Reading the interface of a minibinder against a DUF6883 protein

A histidine sat on a helix of the target, a bacterial DUF6883 domain-containing protein, where both helices of a 68-residue minibinder met it. Beside it lay a hydrophobic patch of isoleucine and valine. Every structure here was predicted and every effect was a model's assessment of the interface, with none confirmed by experiment.

Target sequence: MKLPNPDLALIPFEKLEGYSLNPNHSEGQHKAIVFQSALGIGLEEAEELRVALRQALKTEDAIPTNRNSYGQKYQIDFEMTRESRSAIIRSVWIIRQNEDFSRLITCYIT

Starting binder: NYYENPENRNAELDSMQMQAIMLARLIRQAKARRRAGDGQAAANIALYQRSLSLLLGQIAEFKRRYFQ

Backbone model:
Amino acid sequence: MKLPNPDLALIPFEKLEGYSLNPNHSEGQHKAIVFQSALGIGLEEAEELRVALRQALKTEDAIPTNRNSYGQKYQIDFEMTRESRSAIIRSVWIIRQNEDFSRLITCYIT
Amino acid sequence: NYYENPENRNAELDSMQMQAIMLARLIRQAKARRRAGDGQAAANIALYQRSLSLLLGQIAEFKRRYFQ
């Protein structure tokens, strides 16, 4: 099952540049270090990652995970290849109640 | 509390442990590059070791809080 309306999905600055790709974040800095080391993706490559995440929404099946009163969470794992390096990226999404598009919660290399 | 649900706290712990495994692998790879003469490897080793140390502390605190 693919998530609806991938072109409407929200992949905001604070989730990538502010967290997963932020080497100075107190809780997420390990994600940024792994992204840089495994794929060469840092802050300057945030838009490339954003495009890859949106493409994964179009091509990959999502696995429903937790549901609560706020919404339904989903997991999408996808492969990304850069400059002869490859890694699996795990991305976590939510569809809030009364919305029909996904919002990125976090992503990291697994 | 979100992490009082076992599915949520187990998933979060698995995520942190997976990232620790990835950092340990990066350290081993960087040490091999240092032995092969890569001048940048020493800085990478220090960075990965600091990041792993912080993450192991986060894992220990999470286990203490939710997995007594």

Each variant was made from the baseline, the best design up to that point, and compared with it. Target residues are always labelled as such, and all others belong to the binder.

1. L26->D and Y48->H changed one residue on each binder helix. L26 had rested against target V34 and S37, while Y48 had covered target I33 and hydrogen-bonded to target S37. The predicted effect was strongly negative. The model could not place the binder reliably, perhaps because a charge and a smaller, more polar ring suited this greasy patch poorly. The two edits could not be judged separately.

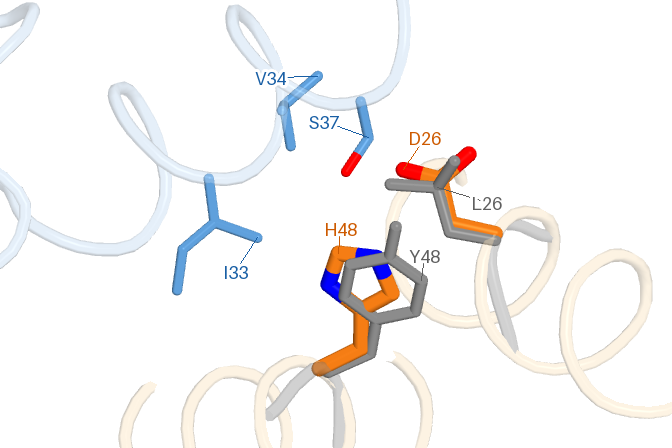
Y48->H and L26->D on the earlier pose, with old side chains in gray, new ones in orange and target I33, V34 and S37 in blue. Each close-up shows one of several predicted models, with close polar atoms joined by dashes; the text goes by what most predictions agree on, which may be fewer bonds.

2. M22->N and L55->H replaced a first-helix methionine that had touched target V34 and a second-helix leucine that had leaned on target H30. By the model, this variant was far less likely to bind. No dependable binding arrangement emerged. Both edits put polar groups where nonpolar side chains had met the target, and either could have been responsible.

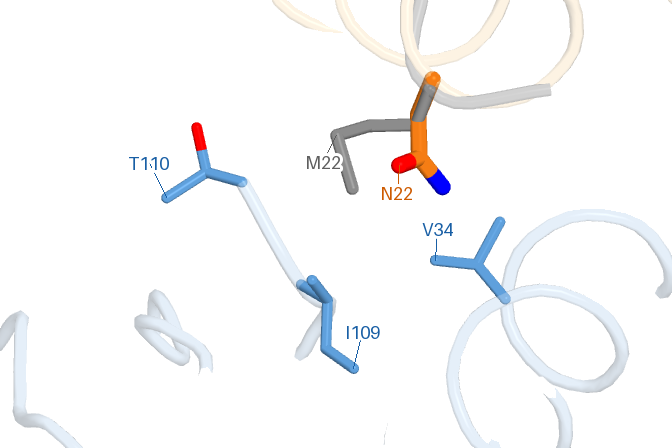
M22->N on the earlier pose, beside target V34, I109 and T110.

3. E7->R reversed a charge early in the first helix, where the glutamate had made no consistent target contact. The predicted effect was negative. The binder's placement became uncertain, and no lost contact explained why, though repulsion from target K73 was one possibility.

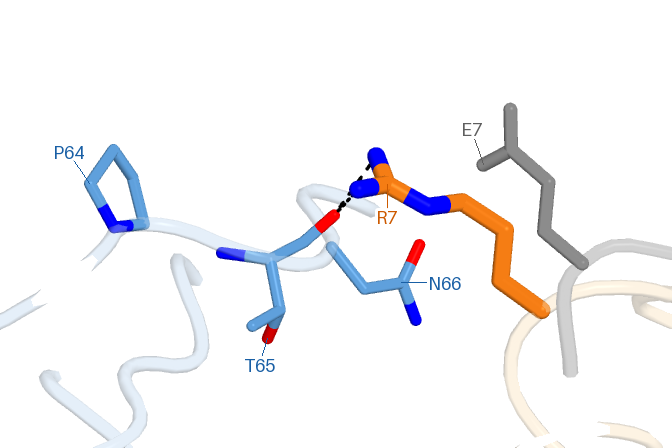
E7->R with target P64, T65 and N66.

4. N8->I altered the next residue along, which had hydrogen-bonded to target N66. The model rated binding much more likely, and this variant became the baseline. I8 itself held no steady contact, but E7 now hydrogen-bonded to target N68, lay against target K73 and bonded to that lysine through its backbone. The benefit may therefore have been indirect, with this end of the helix settling differently once the asparagine was gone.

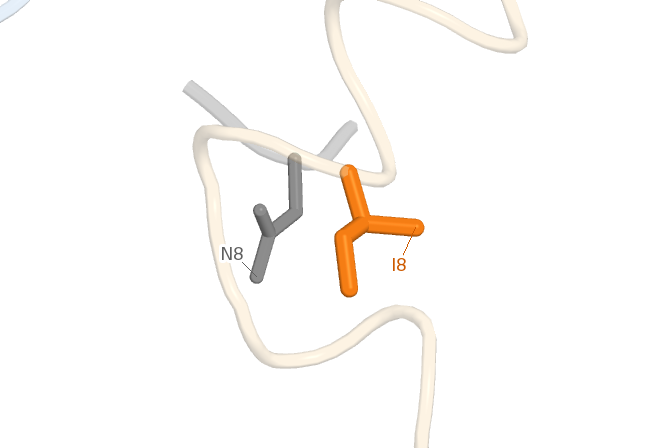
N8->I, with the old binder laid onto the new pose.

5. M22->I exchanged one hydrophobic residue for another at a position that now touched target V34, I109 and T110. Binding became less likely, by the model. Isoleucine reached the same three residues, so the contacts alone did not explain the result. Methionine's flexible, unbranched chain may simply have fitted the space better.

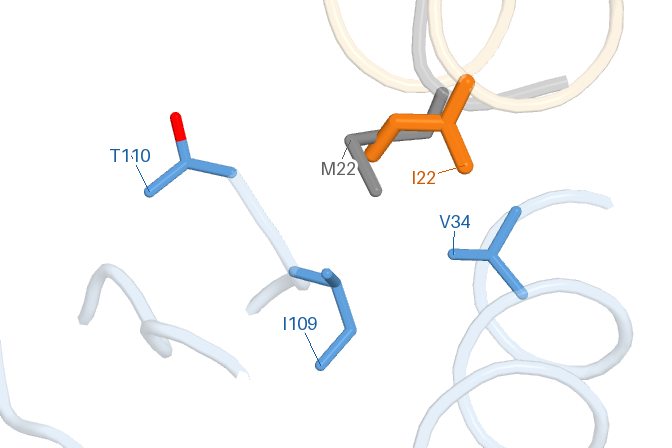
M22->I among target V34, I109 and T110.

6. Q19->T and L23->A shortened two first-helix side chains. Q19 had touched target H30, K31, V34 and Y108 and hydrogen-bonded to the backbone of target I109, while L23 had met target V34. The predicted effect was strongly positive, and both edits were carried forward. T19 kept contact with target H30 and K31, and A23 only grazed target V34. On the second helix, L47 gained contact with target I33 and S51 formed hydrogen bonds with target H30, although Y3 lost its bond to target E27. Less bulk at one or both positions probably let the second helix seat more closely.

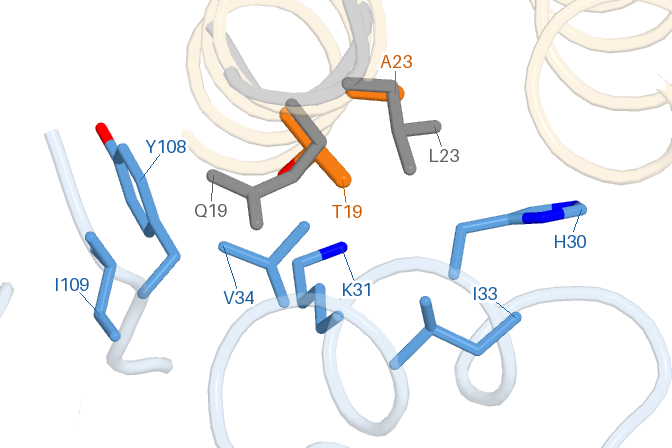
Q19->T and L23->A with target H30, K31, V34 and Y108.

7. Y48->V removed the ring that had lain over target I33 and S37, along with its hydrogen bond to that serine. This variant was less likely to bind, by the model. Valine just brushed target I33, which suggested that hydrophobic character was not enough without tyrosine's reach.

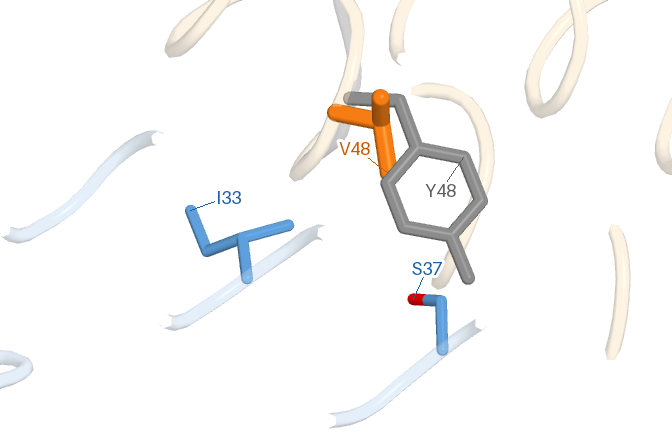
Y48->V beside target I33 and S37.

8. Y48->N put a small amide in place of the same tyrosine, the partner of target I33 and S37. Here the predicted effect was large and negative. Asparagine still hydrogen-bonded to target S37 but lost the packing against both residues. Read alongside the valine variant, this implied that the ring's broad contact was worth more than the hydrogen bond alone.

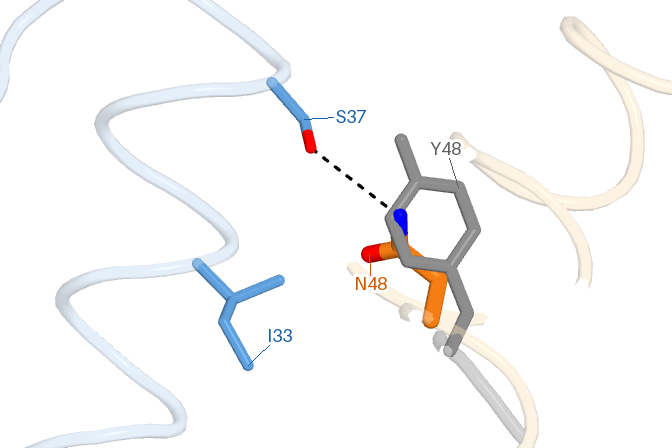
Y48->N beside target I33 and S37.

9. S15->A was paired with T19->Q, which restored the starting glutamine. S15 had hydrogen-bonded to target K31 and touched target Y108, and T19 had sat against target H30 and K31. The model found binding far less likely. It gave no trustworthy pose. Renewed crowding at position 19 was a plausible cause, but this pair alone could not exclude the loss of the serine hydroxyl.

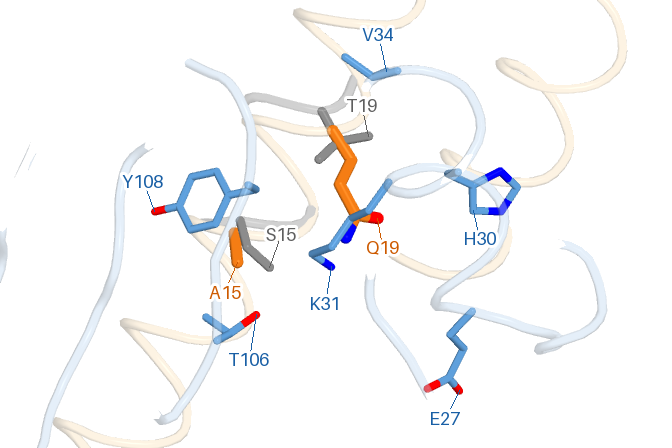
T19->Q and S15->A on the earlier pose, near target H30, K31 and Y108.

10. D14->Y and M18->T lay one turn apart on the first helix. D14 had skimmed target Y108, and M18 had rested on target Y108 and T110. The predicted effect was neutral, so the baseline stayed. Y14 remained at the fringe, while T18 kept both of methionine's partners. This edge of the interface seemed tolerant of changes in size.

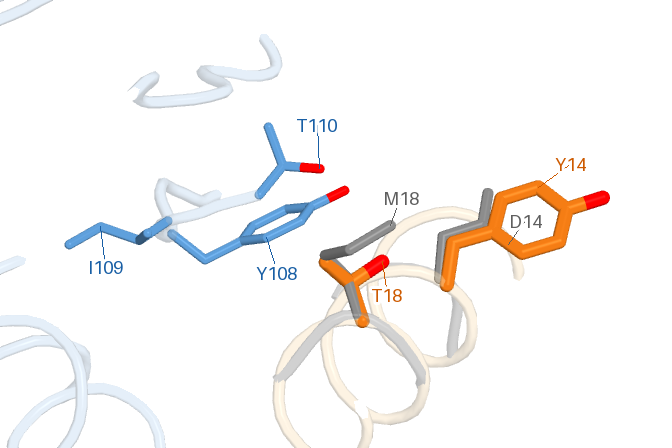
M18->T and D14->Y with target Y108, I109 and T110.

11. M16->Q and L55->S made two positions more polar. M16 had scarcely reached target K31, whereas L55 had pressed against target H30. Predicted binding became much less likely. The model settled on no reliable arrangement. Suspicion fell on the loss of L55, which had the firmer contact and had also been replaced in variant 2, but neither variant isolated it.

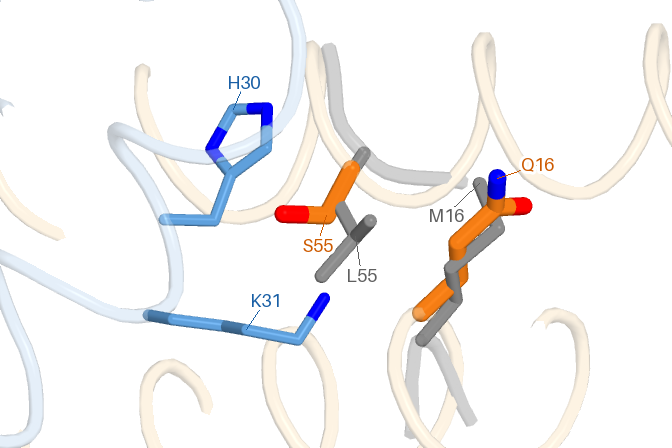
L55->S and M16->Q on the earlier pose, with target H30 and K31.

12. E7->K put a positive charge where the baseline's glutamate had lain against target N66. The predicted effect was sharply negative. As with arginine, the binder could not be positioned with confidence. Two basic replacements had now fared poorly, consistent with a preference for an acid near target K73.

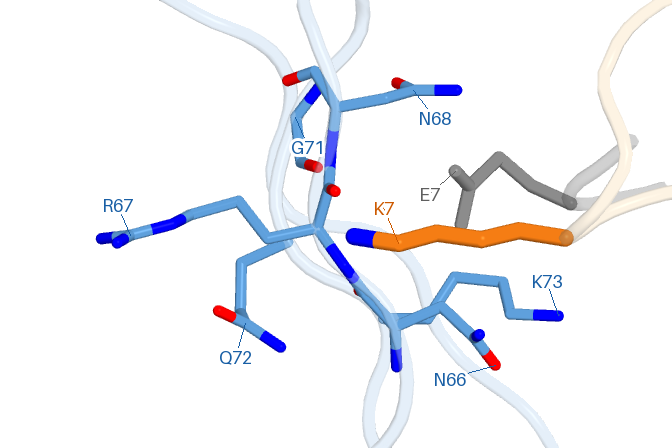
E7->K on the earlier pose, near target N66, N68 and K73.

13. S15->A, this time alone, trimmed the serine that had bonded to target K31 and touched target Y108. By the model, binding was about as likely as before, and the edit was not kept. Alanine preserved the contact with target Y108, so the hydrogen bond appeared dispensable. That pointed to T19->Q as the main liability in variant 9, although the two edits might have interacted.

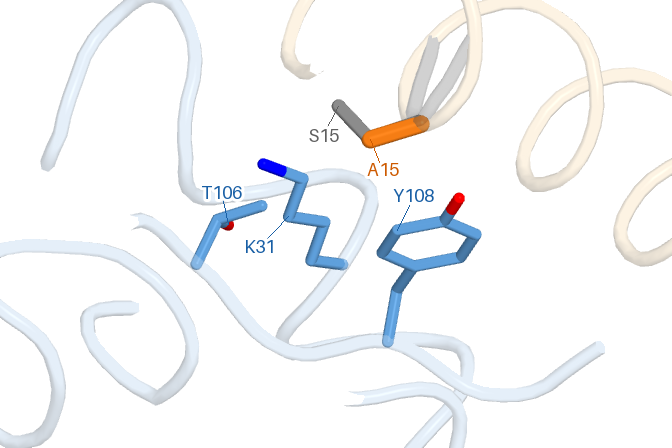
S15->A with target K31, T106 and Y108.

14. Y2->E changed a loop residue that had hydrogen-bonded to target K15, and Q58->N shortened a second-helix residue that had bonded to target H30 and the backbone of target S26. The predicted effect was positive, and the pair entered the baseline. E2 formed a salt bridge with target K15. N58 kept the backbone bond and traded target H30 for target E27, which M16 now touched as well. Pairing opposite charges was a reasonable explanation, but either edit could have supplied the gain.

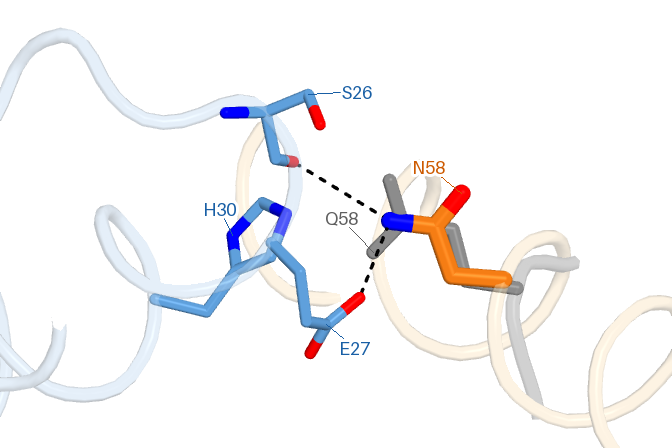
Q58->N with target S26, E27 and H30.

15. S15->V and L54->Y enlarged a residue on each helix. S15 had contacted target K31 and Y108, and L54 had flanked target H30. The model judged the variant far less likely to bind. It offered no credible pose from which to read contacts. Since alanine had been tolerated at position 15, added bulk at either site was a likelier cause than the missing hydroxyl.

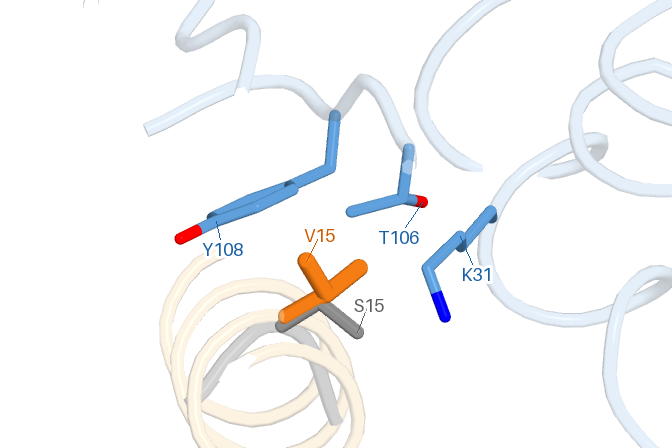
S15->V on the earlier pose, with target K31, T106 and Y108.

16. N10->H and E12->Q both fell on the first helix. N10 had grazed target K73. E12 had touched and hydrogen-bonded to target Y19 and formed a salt bridge with target K31, while lying close to the like charge of target E27. The prediction hardly moved, and the baseline stood. H10 stayed marginal, and Q12 kept the bond to target Y19. Losing an attraction and a repulsion together may have roughly balanced out.

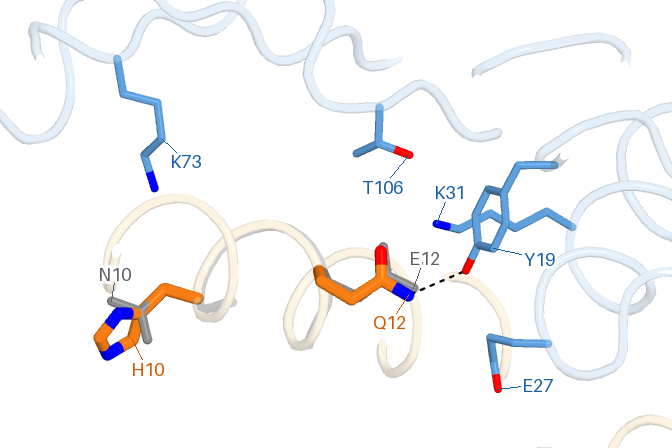
E12->Q and N10->H with target Y19, E27, K31 and K73.

17. E12->V and D14->N removed two acids, the first engaged with target Y19 and K31 and the second only just reaching target Y108. The predicted effect was again neutral, and neither edit was retained. V12 lightly touched target Y19 and I105, N14 had no stable partner, and N58 switched its hydrogen bond from target E27 to target H30. The polar contacts of E12 apparently added little net benefit.

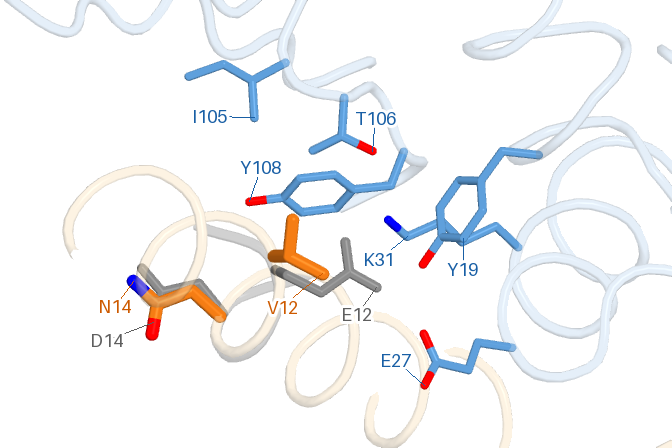
E12->V and D14->N with target Y19, K31, I105 and Y108.

18. N5->V replaced a loop residue that had hydrogen-bonded to target N68 and rested on target Y70. With it, A11->F enlarged a first-helix residue in faint contact with target K73, V92 and I105. The predicted effect was strongly negative. V5 barely reached target N68, while F11 lay against target T65, K73 and V92. D14 gained a salt bridge with target R90 and a hydrogen bond to target Y108, and E12 lost its packing on target Y19. The added contacts presumably could not offset a loosened loop, a helix displaced by the ring, or both.

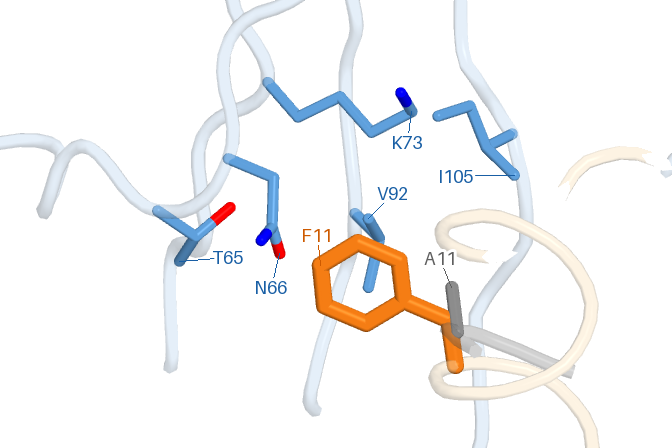
A11->F with target T65, K73, V92 and I105.

19. L26->M swapped the leucine lying against target V34 and S37 for a longer, unbranched side chain. The modelled likelihood of binding was essentially unchanged, so leucine stayed. Methionine met the same two residues, suggesting that this position needed a nonpolar group of about that size more than an exact shape.

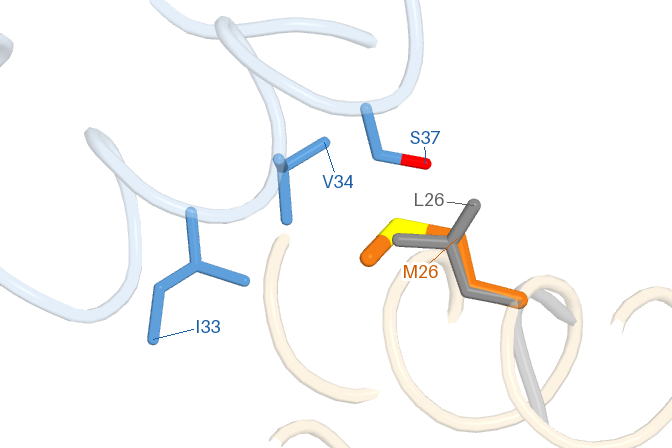
L26->M beside target I33, V34 and S37.

The best design overall was variant 14, which carried Y2->E, N8->I, Q19->T, L23->A and Q58->N. By the model, it was far more likely to bind than the starting design, and its interface was predicted with confidence.

Final binder: NEYENPEIRNAELDSMQMTAIMAARLIRQAKARRRAGDGQAAANIALYQRSLSLLLGNIAEFKRRYFQ

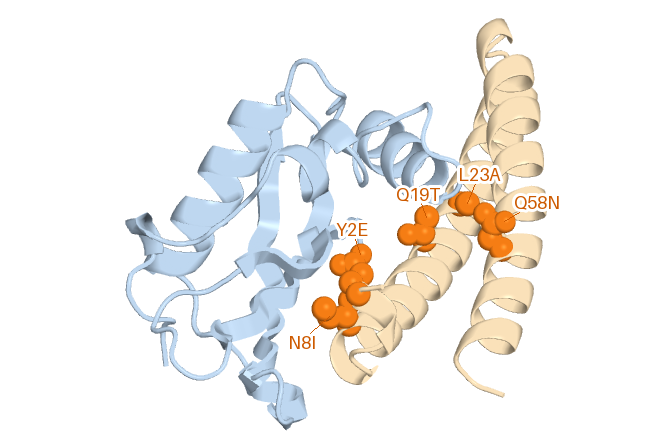
The whole final complex, with the target in pale blue, the binder in pale orange and side chains that differ from the start as orange spheres.

The predictions favored a binder that covered the target's hydrophobic patch with well-fitted side chains. The clearest single-edit evidence supported a tyrosine at position 48, spanning target I33 and S37, and a flexible methionine at position 22, against target V34, I109 and T110. Position 26 accepted leucine or methionine. Around target H30, the preferred arrangement was a compact T19, with a small A23 one turn away, a hydrogen-bonding S51 and leucines at 54 and 55. Those preferences rested on paired edits or, for S51, on contacts alone.

Toward the binder's N-terminus, the predictions favored acids facing lysines, with E7 near target K73 and, less certainly, E2 near target K15. They also preferred isoleucine to asparagine at position 8, which touched target I105 in the final complex. Positions 10, 12, 14 and 18 tolerated the replacements tried, and position 15 accepted serine or alanine. The changes to avoid were a positive charge at 7, a short side chain at 48 and isoleucine at 22. Paired edits also cautioned against glutamine at 19, polar residues at 22, 26 or 55, extra bulk at 11, 15 or 54, and loss of the asparagine at 5.